The starting design is a nanobody (VHH) that sets all three CDR loops against the UPF0248 protein KIH09_14650 from a Candidatus Jordarchaeia archaeon.

Target sequence: MKNKCDRCGSTLDVQEVVEKGRSAFLCDSCRMGKRITIRDLLNEVKWDKRHNPESYSIIFIHRTDEGDTKEIPYSSITEIGSGYFTYSYMGDEATIPFHRVLLIINRKTGDILIDRRVRKKSKKEH

Starting nanobody: QVQLVESGGGLVQAEGSLRLSCLVSGDNVLLLSMGWYRQAPGKQREFVARINILDRIKYADSVRGRFTISKDNSKKTLYLQMGSLQPEDTAVYYCRLDQLRAYWGQGTQVTVSS

This is the structural model for those sequences.
């Protein structure tokens, strides 16, 4: 239903733009050429008044051999480091490198801040 | 509030086929990690198949090659195509959605007669 950014998968502030005669959907950050990092998004959820941290979840690869994923609430994060975060949730504690993060989503509104399943280091044609 | 409703069960002769559906309802639900489980009378619930957020699929050994799991994100529906059914496949089949917690449907009965 919501348009997704073709570069980062965000559903926030996505607008259609025309580039070399082709249309693309881009969020504000991607339209401005900003590099989107997981660390910046995690800090944005923490400090930007437009976000309610209690509504957000992080979904990441848990076991690469099985392709298993795990979801935790944002509020379970105990540390945001330079290339990782740590969490404590339901008796589980772990350190997760940012490259394992697949989605940051708002479970209350359905908004997506990033979706790395859609756009991993490559462009897609419409 | 997330709800899962299974359908498509019924009575079928051995070697027959059935297609189960699981409709997911609720606000802002994404079909990220879902699966099928089954429980025969007097037995524990057992894993049948799952599809994860990366669309990687896993099957129980007992159904591999006979069952196919799939999903349709636009219809918010998970499917299980069951072929070459045997009496041992008789069970209540449950849909499961994994998010912050597991959600289960009420189940749909599949009965395979010999």

Residues are numbered sequentially along each chain, not by an antibody scheme. In CDR1, Asn28 hydrogen-bonds to the backbone of target Lys108, and Leu32 rests on target Leu103. In CDR2, Ile53 and Leu54 lie against a patch that includes target Leu102 and Arg117, while Arg50 and Lys58 form salt bridges with target Asp68 and Glu66, respectively. In CDR3, Gln99 meets target Arg107, and Leu100 covers target Glu71, Ile72 and Pro73.

All structures and outcomes here come from a structural model, so they are plausible predictions that no experiment has checked. Each mutant is built from and compared with the incumbent, the best design so far.

## Mutant 1

Problem: What does Leu32Pro/Leu54Asp do to the starting design?

Solution: Predicted binding is greatly reduced, and the model cannot place the nanobody reliably. Leu32 had touched target Leu103, and Leu54 target Ile61, Leu102 and Arg117. Proline constrains the backbone and aspartate brings charge to a greasy patch, so either could be responsible.

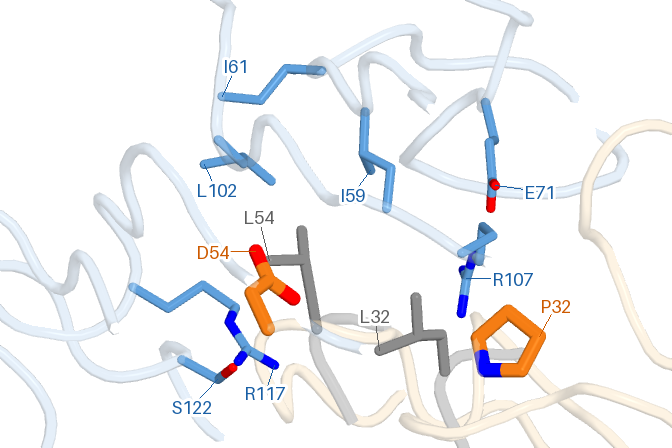
Leu32Pro/Leu54Asp near target Ile61, Leu102 and Arg117, with old side chains gray, new ones orange and target residues blue. Dashes in these pictures mark polar contacts in a single prediction; a bond that most other predictions lack is treated as absent in the text.

## Mutant 2

Problem: How does Leu54Ala in CDR2 fare?

Solution: It is strongly disfavored by the calculation, with no dependable pose. Alanine adds no charge, so the likely cause is losing the reach that lets leucine cover target Ile61, Leu102 and Arg117.

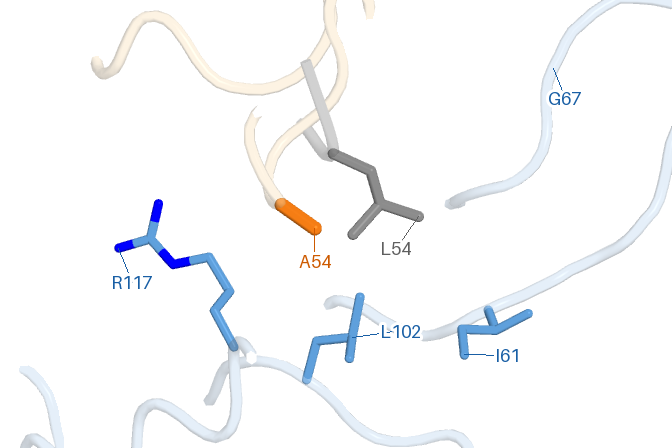
Leu54Ala with target Ile61, Leu102 and Arg117.

## Mutant 3

Problem: What happens with Leu54Asp alone?

Solution: Predicted affinity decreases sharply, again without a settled pose. A short, charged side chain probably suits target Ile61 and Leu102 poorly, even with target Arg117 nearby. This mutation suffices for a loss like the first mutant's, leaving the proline's effect unknown.

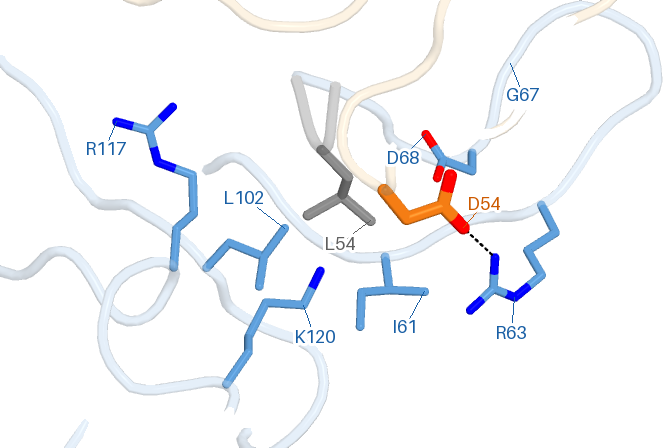
Leu54Asp with target Ile61, Leu102 and Arg117.

## Mutant 4

Problem: What follows from Leu30Ile/Ile53Val, spanning CDR1 and CDR2?

Solution: The pair is predicted to strengthen binding and becomes the incumbent. Leu30 only grazed target Arg107, whereas Ile30 hydrogen-bonds to it through the backbone and nestles against target Ile105, Gly110 and Ile112. Val53 trades target Leu102 and Leu103 for Ile59 and adds a backbone hydrogen bond to target Arg117. Both may seat their loops better, but their contributions cannot be separated.

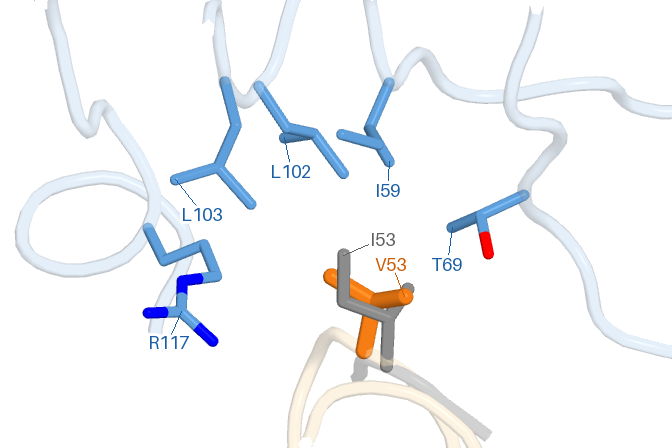
Ile53Val with target Ile59, Thr69, Leu102, Leu103 and Arg117.

## Mutant 5

Problem: How does CDR3 respond to Gln99His?

Solution: This mutant is expected to be a weaker binder. Histidine leans on target Arg107 as glutamine does, while binder Ile30 loses touch with target Gly110. The rigid ring may fit less comfortably, though the contacts explain little.

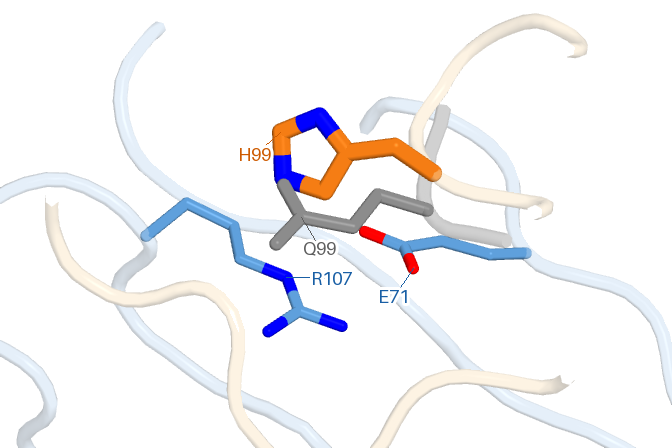
Gln99His with target Glu71 and Arg107.

## Mutant 6

Problem: What is the effect of Val53Ser in CDR2?

Solution: Predicted binding is reduced. Serine hydrogen-bonds to target Thr69 but gives up valine's contacts with target Ile59 and Arg117, including the backbone hydrogen bond. The new polar bond apparently does not repay the lost nonpolar packing.

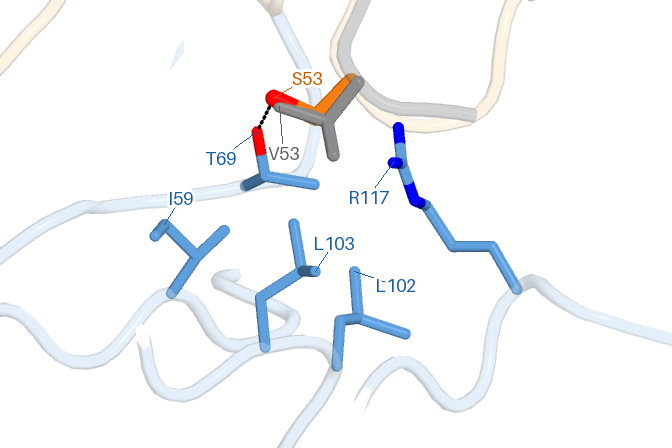
Val53Ser with target Ile59, Thr69 and Arg117.

## Mutant 7

Problem: Where does Asn28Thr/Arg101Glu leave the design?

Solution: Predicted binding is essentially unchanged, and the incumbent stays. Thr28 lies against target Thr109 and Gly110 but lacks asparagine's hydrogen bond to the target Lys108 backbone. Binder position 101 has no lasting contact with either charge. Elsewhere, binder Leu100 gains a backbone hydrogen bond to target Glu71, so gains and losses may cancel.

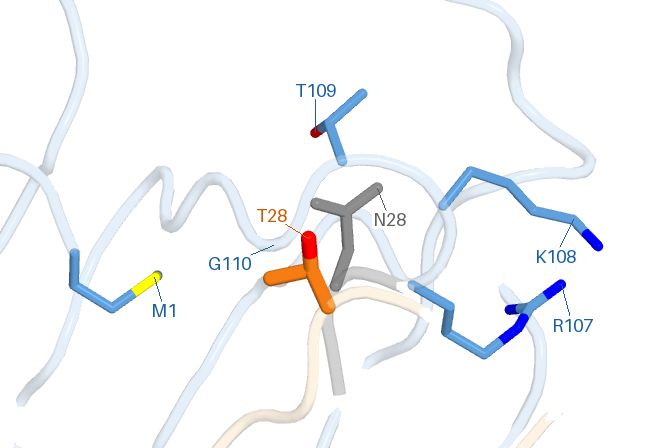
Asn28Thr with target Lys108, Thr109 and Gly110.

## Mutant 8

Problem: What comes of the charge reversal Arg50Glu in CDR2?

Solution: It is predicted to weaken binding. Arg50 only brushes target Asp68 in this incumbent, and glutamate finds no stable partner. Repulsion from the target's acidic Glu66 and Asp68 is a reasonable inference, since charges act beyond direct contact.

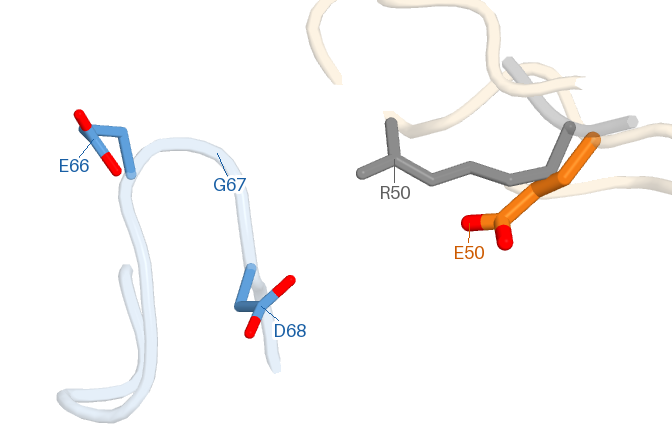
Arg50Glu with target Glu66, Gly67 and Asp68.

## Mutant 9

Problem: What does Ile57Leu do in CDR2?

Solution: The calculation is indifferent to it, and it is not kept. Neither side chain holds a contact with the target, so exchanging these similar residues leaves the interface much as it was.

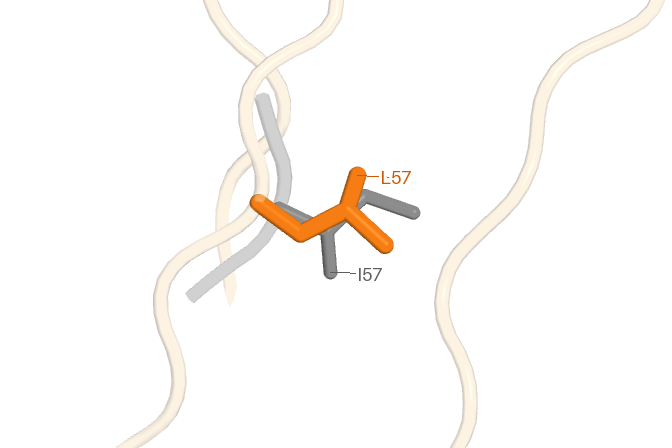
Ile57Leu, with no target residue close enough to draw.

## Mutant 10

Problem: How does Leu31Ala in CDR1 compare?

Solution: Predicted affinity increases, making this the new incumbent. Neither leucine nor alanine engages the target steadily, but the neighbors adjust: binder Leu32 gains target Thr69 and Lys70, and binder Asn28 shifts its packing from target Lys108 and Thr109 to Gly110. Removing bulk may let the loop settle differently, an indirect effect.

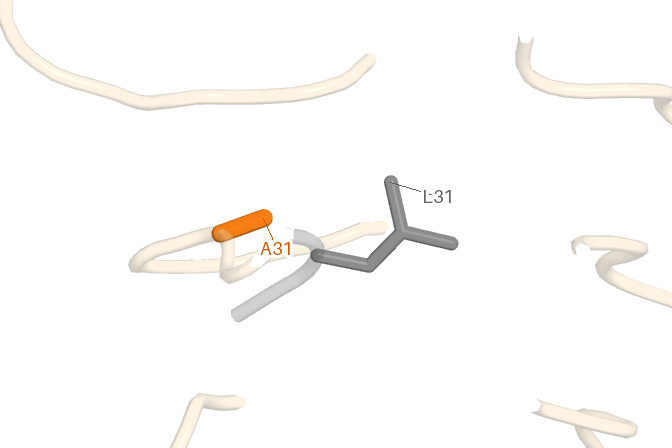
Leu31Ala, with no target residue close enough to draw.

## Mutant 11

Problem: What results from Leu54Arg/Arg56Lys, both in CDR2?

Solution: Predicted affinity stays about level, although the pose shifts, and the incumbent remains. Arg54 keeps leucine's contacts with target Ile61, Thr69 and Leu102, but loses target Arg117, Lys120 and Lys121. It forms a salt bridge with target Asp68 as binder Arg50 loses its own. Position 56 stays marginal. Arginine's long aliphatic stem plausibly supplies packing that alanine and aspartate cannot.

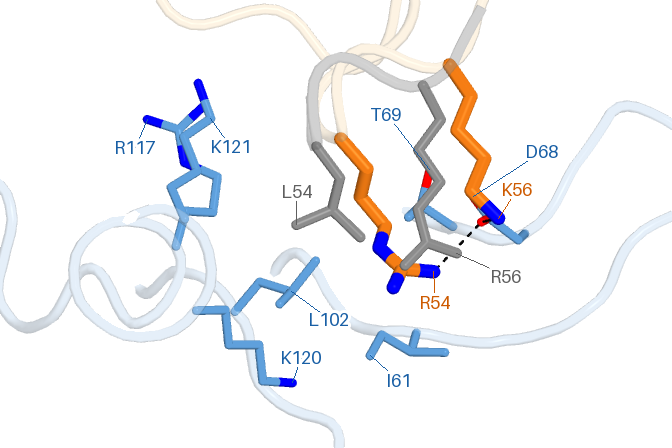
Leu54Arg/Arg56Lys with target Ile61, Asp68, Thr69 and Leu102.

## Mutant 12

Problem: What does Ile30Leu/Ser33Arg do within CDR1?

Solution: The pair is favored by the calculation and takes over as incumbent. Back to leucine, position 30 keeps target Ile105 and the backbone hydrogen bond to target Arg107, exchanging target Ile112 and Arg117 for Leu103. Arg33 reaches the backbone of target Thr69 with a hydrogen bond, where serine had no regular contact. Either mutation could account for the gain.

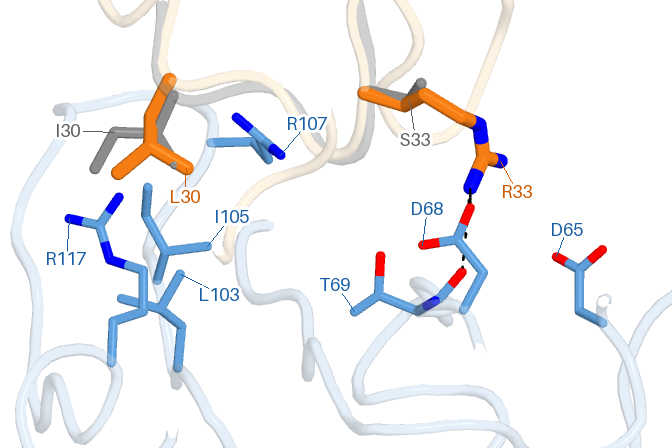
Ile30Leu/Ser33Arg with target Thr69, Leu103, Ile105 and Arg107.

## Mutant 13

Problem: How does Leu30Pro/Leu100Ile turn out?

Solution: Predicted affinity decreases. Ile100 covers the same target residues as leucine. Pro30 retains the backbone hydrogen bond to target Arg107 but trades target Ile105 for Arg117, and binder Asn28 loses its hydrogen bonds to the backbone of target Lys108 and Gly110. Proline may reshape CDR1, although neither mutation is tested alone.

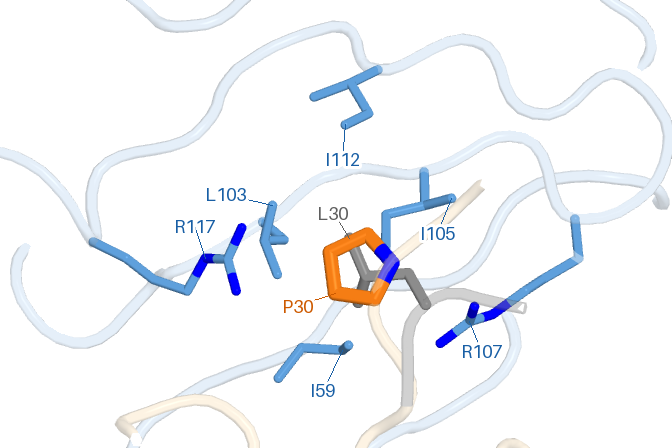
Leu30Pro with target Leu103, Ile105, Arg107 and Arg117.

## Mutant 14

Problem: What is the outcome of Arg50Tyr/Arg56Ile in CDR2?

Solution: A much weaker binder is expected, and no trustworthy pose emerges. Both arginines only skim the target, Arg50 at Glu66 and Asp68, Arg56 at Gly67 and Lys120. Such light contacts do not explain the size of the loss, though removing two positive charges beside an acidic stretch may contribute.

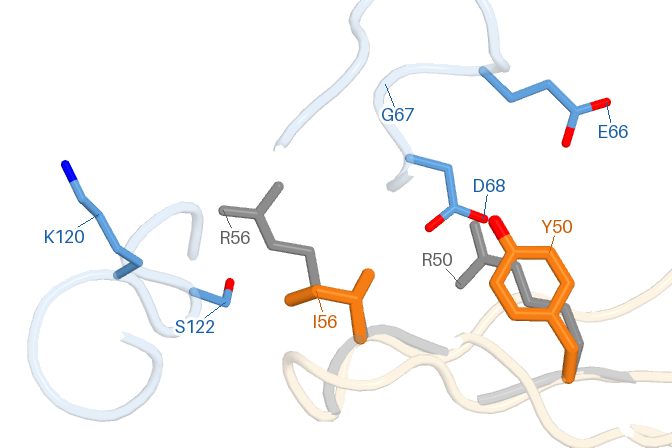
Arg50Tyr/Arg56Ile, overlaid on the incumbent's pose, with target Glu66, Gly67, Asp68 and Lys120.

## Mutant 15

Problem: What does Arg33Pro do in CDR1?

Solution: It is predicted to weaken binding greatly. The hydrogen bond to target Thr69 disappears, binder Leu32 leaves target Thr69 and Lys70, and binder Leu30 leaves target Leu103. New backbone hydrogen bonds elsewhere do not compensate. Proline's ring and missing amide hydrogen probably disturb the loop.

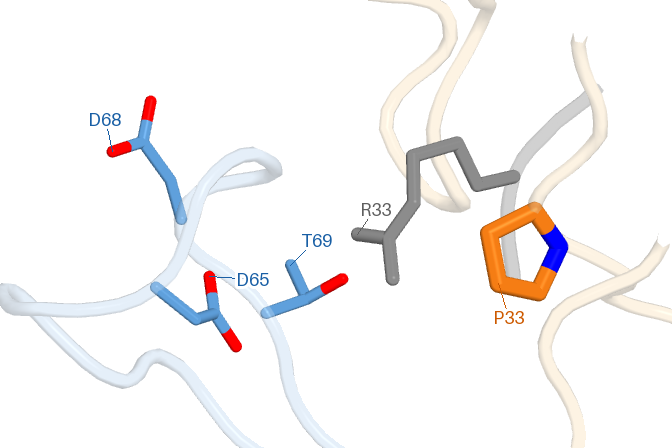
Arg33Pro with target Asp65, Asp68 and Thr69.

## Mutant 16

Problem: What about Arg33Gln at the same position?

Solution: Predicted binding is about unchanged, so Arg33 stays. Glutamine also lacks the hydrogen bond to target Thr69, which therefore seems dispensable. This supports backbone disturbance as the reason for proline's effect.

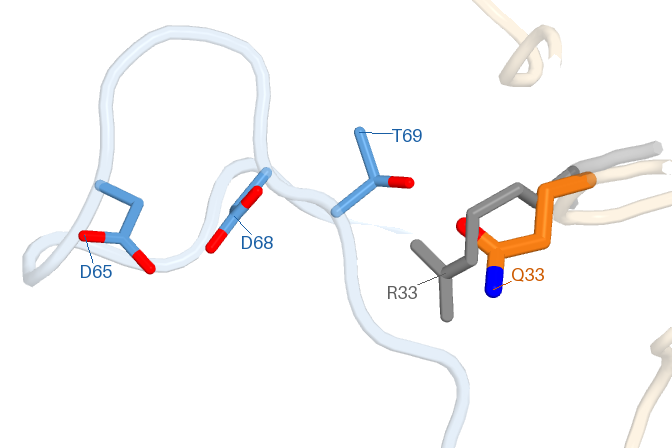
Arg33Gln with target Asp65, Asp68 and Thr69.

## Mutant 17

Problem: How does Leu32Tyr/Asn52Gly fare across CDR1 and CDR2?

Solution: The calculation strongly disfavors it and finds no convincing placement. Leu32 had fitted against target Thr69, Lys70 and Glu71, while Asn52 lightly touched target Asp68 and Thr69. Tyrosine may be too bulky, or glycine may loosen CDR2.

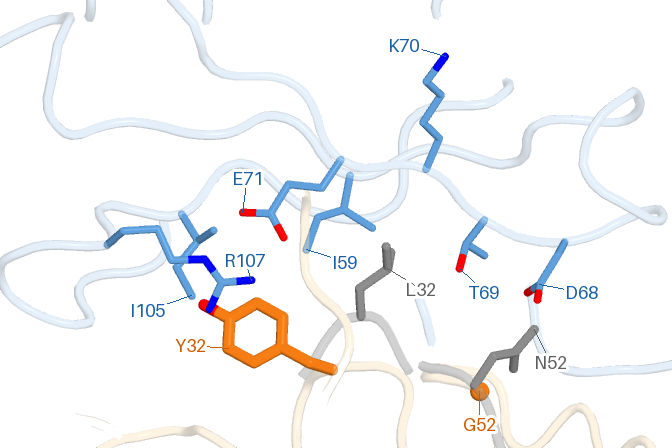
Leu32Tyr/Asn52Gly, overlaid on the incumbent's pose, with target Asp68, Thr69, Lys70 and Glu71.

## Mutant 18

Problem: What happens with Leu32Arg/Arg56Asn?

Solution: Predicted binding is greatly reduced. Arg32 abandons leucine's place on target Thr69, Lys70 and Glu71 and sits against target Arg107, bringing like charges together. Binder Asn28 loses its backbone-directed hydrogen bonds. Asn56 gains hydrogen bonds to target Gly67 and Lys124, so position 32 is the likelier cause, though it is not isolated.

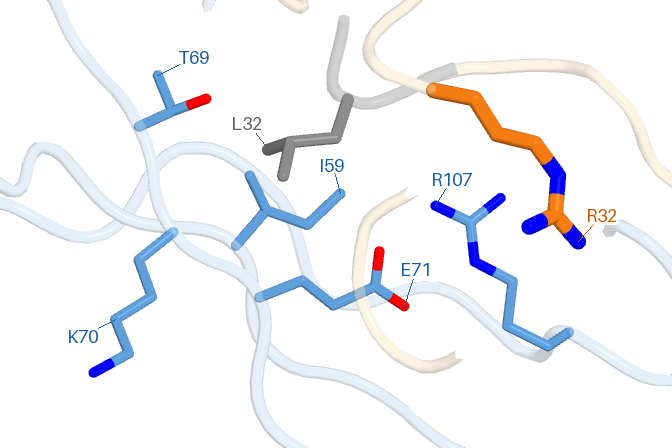
Leu32Arg with target Thr69, Lys70, Glu71 and Arg107.

## What this target wants

The best design overall is mutant 12, which has a confidently modelled interface and is expected to be a much stronger binder than the start. It carries Leu31Ala/Ser33Arg/Ile53Val, with position 30 returned to leucine.

Final nanobody: QVQLVESGGGLVQAEGSLRLSCLVSGDNVLALRMGWYRQAPGKQREFVARINVLDRIKYADSVRGRFTISKDNSKKTLYLQMGSLQPEDTAVYYCRLDQLRAYWGQGTQVTVSS

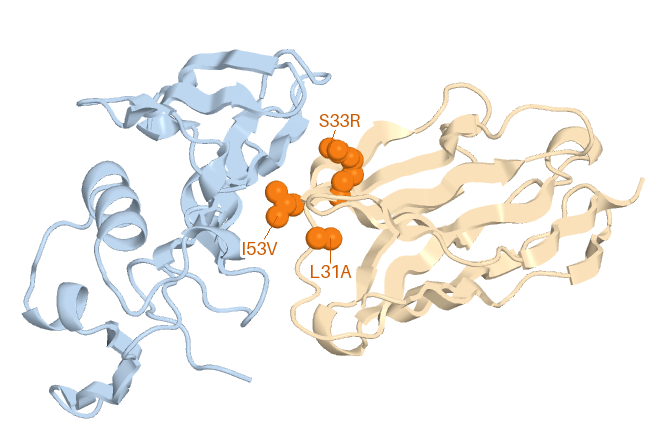
The whole final complex, target pale blue and binder pale orange, with side chains that differ from the start as orange spheres.

In CDR2, the predictions favor a compact nonpolar residue at binder position 53, against target Thr69 and Arg117, and a long side chain at 54, over target Leu102. Leucine serves at 54, and arginine is tolerated alongside Arg56Lys. Positive charge seems preferred facing the target's Glu66 and Asp68: binder Arg50 lies near both, and Lys58 pairs with Glu66. Binder Asp55 pairs with target Lys121, although positions 55 and 58 are untested.

In CDR1, they favor leucine or isoleucine at 30, on target Ile105, alanine over leucine at 31, and leucine at 32, along the target's Thr69 to Glu71 strand. Position 33 accepts arginine or glutamine, and Asn28 ties the loop to the backbone of target Lys108 and Gly110. In CDR3, Gln99 on target Arg107 and Leu100 across target Glu71 to Pro73 complete the interface.

The predictions argue against alanine or aspartate at binder position 54, serine at 53, glutamate at 50, histidine at 99 and proline at 33. On evidence from paired mutations only, they also discourage proline at 30, bulky or positive residues at 32, and removing Arg50 and Arg56 together.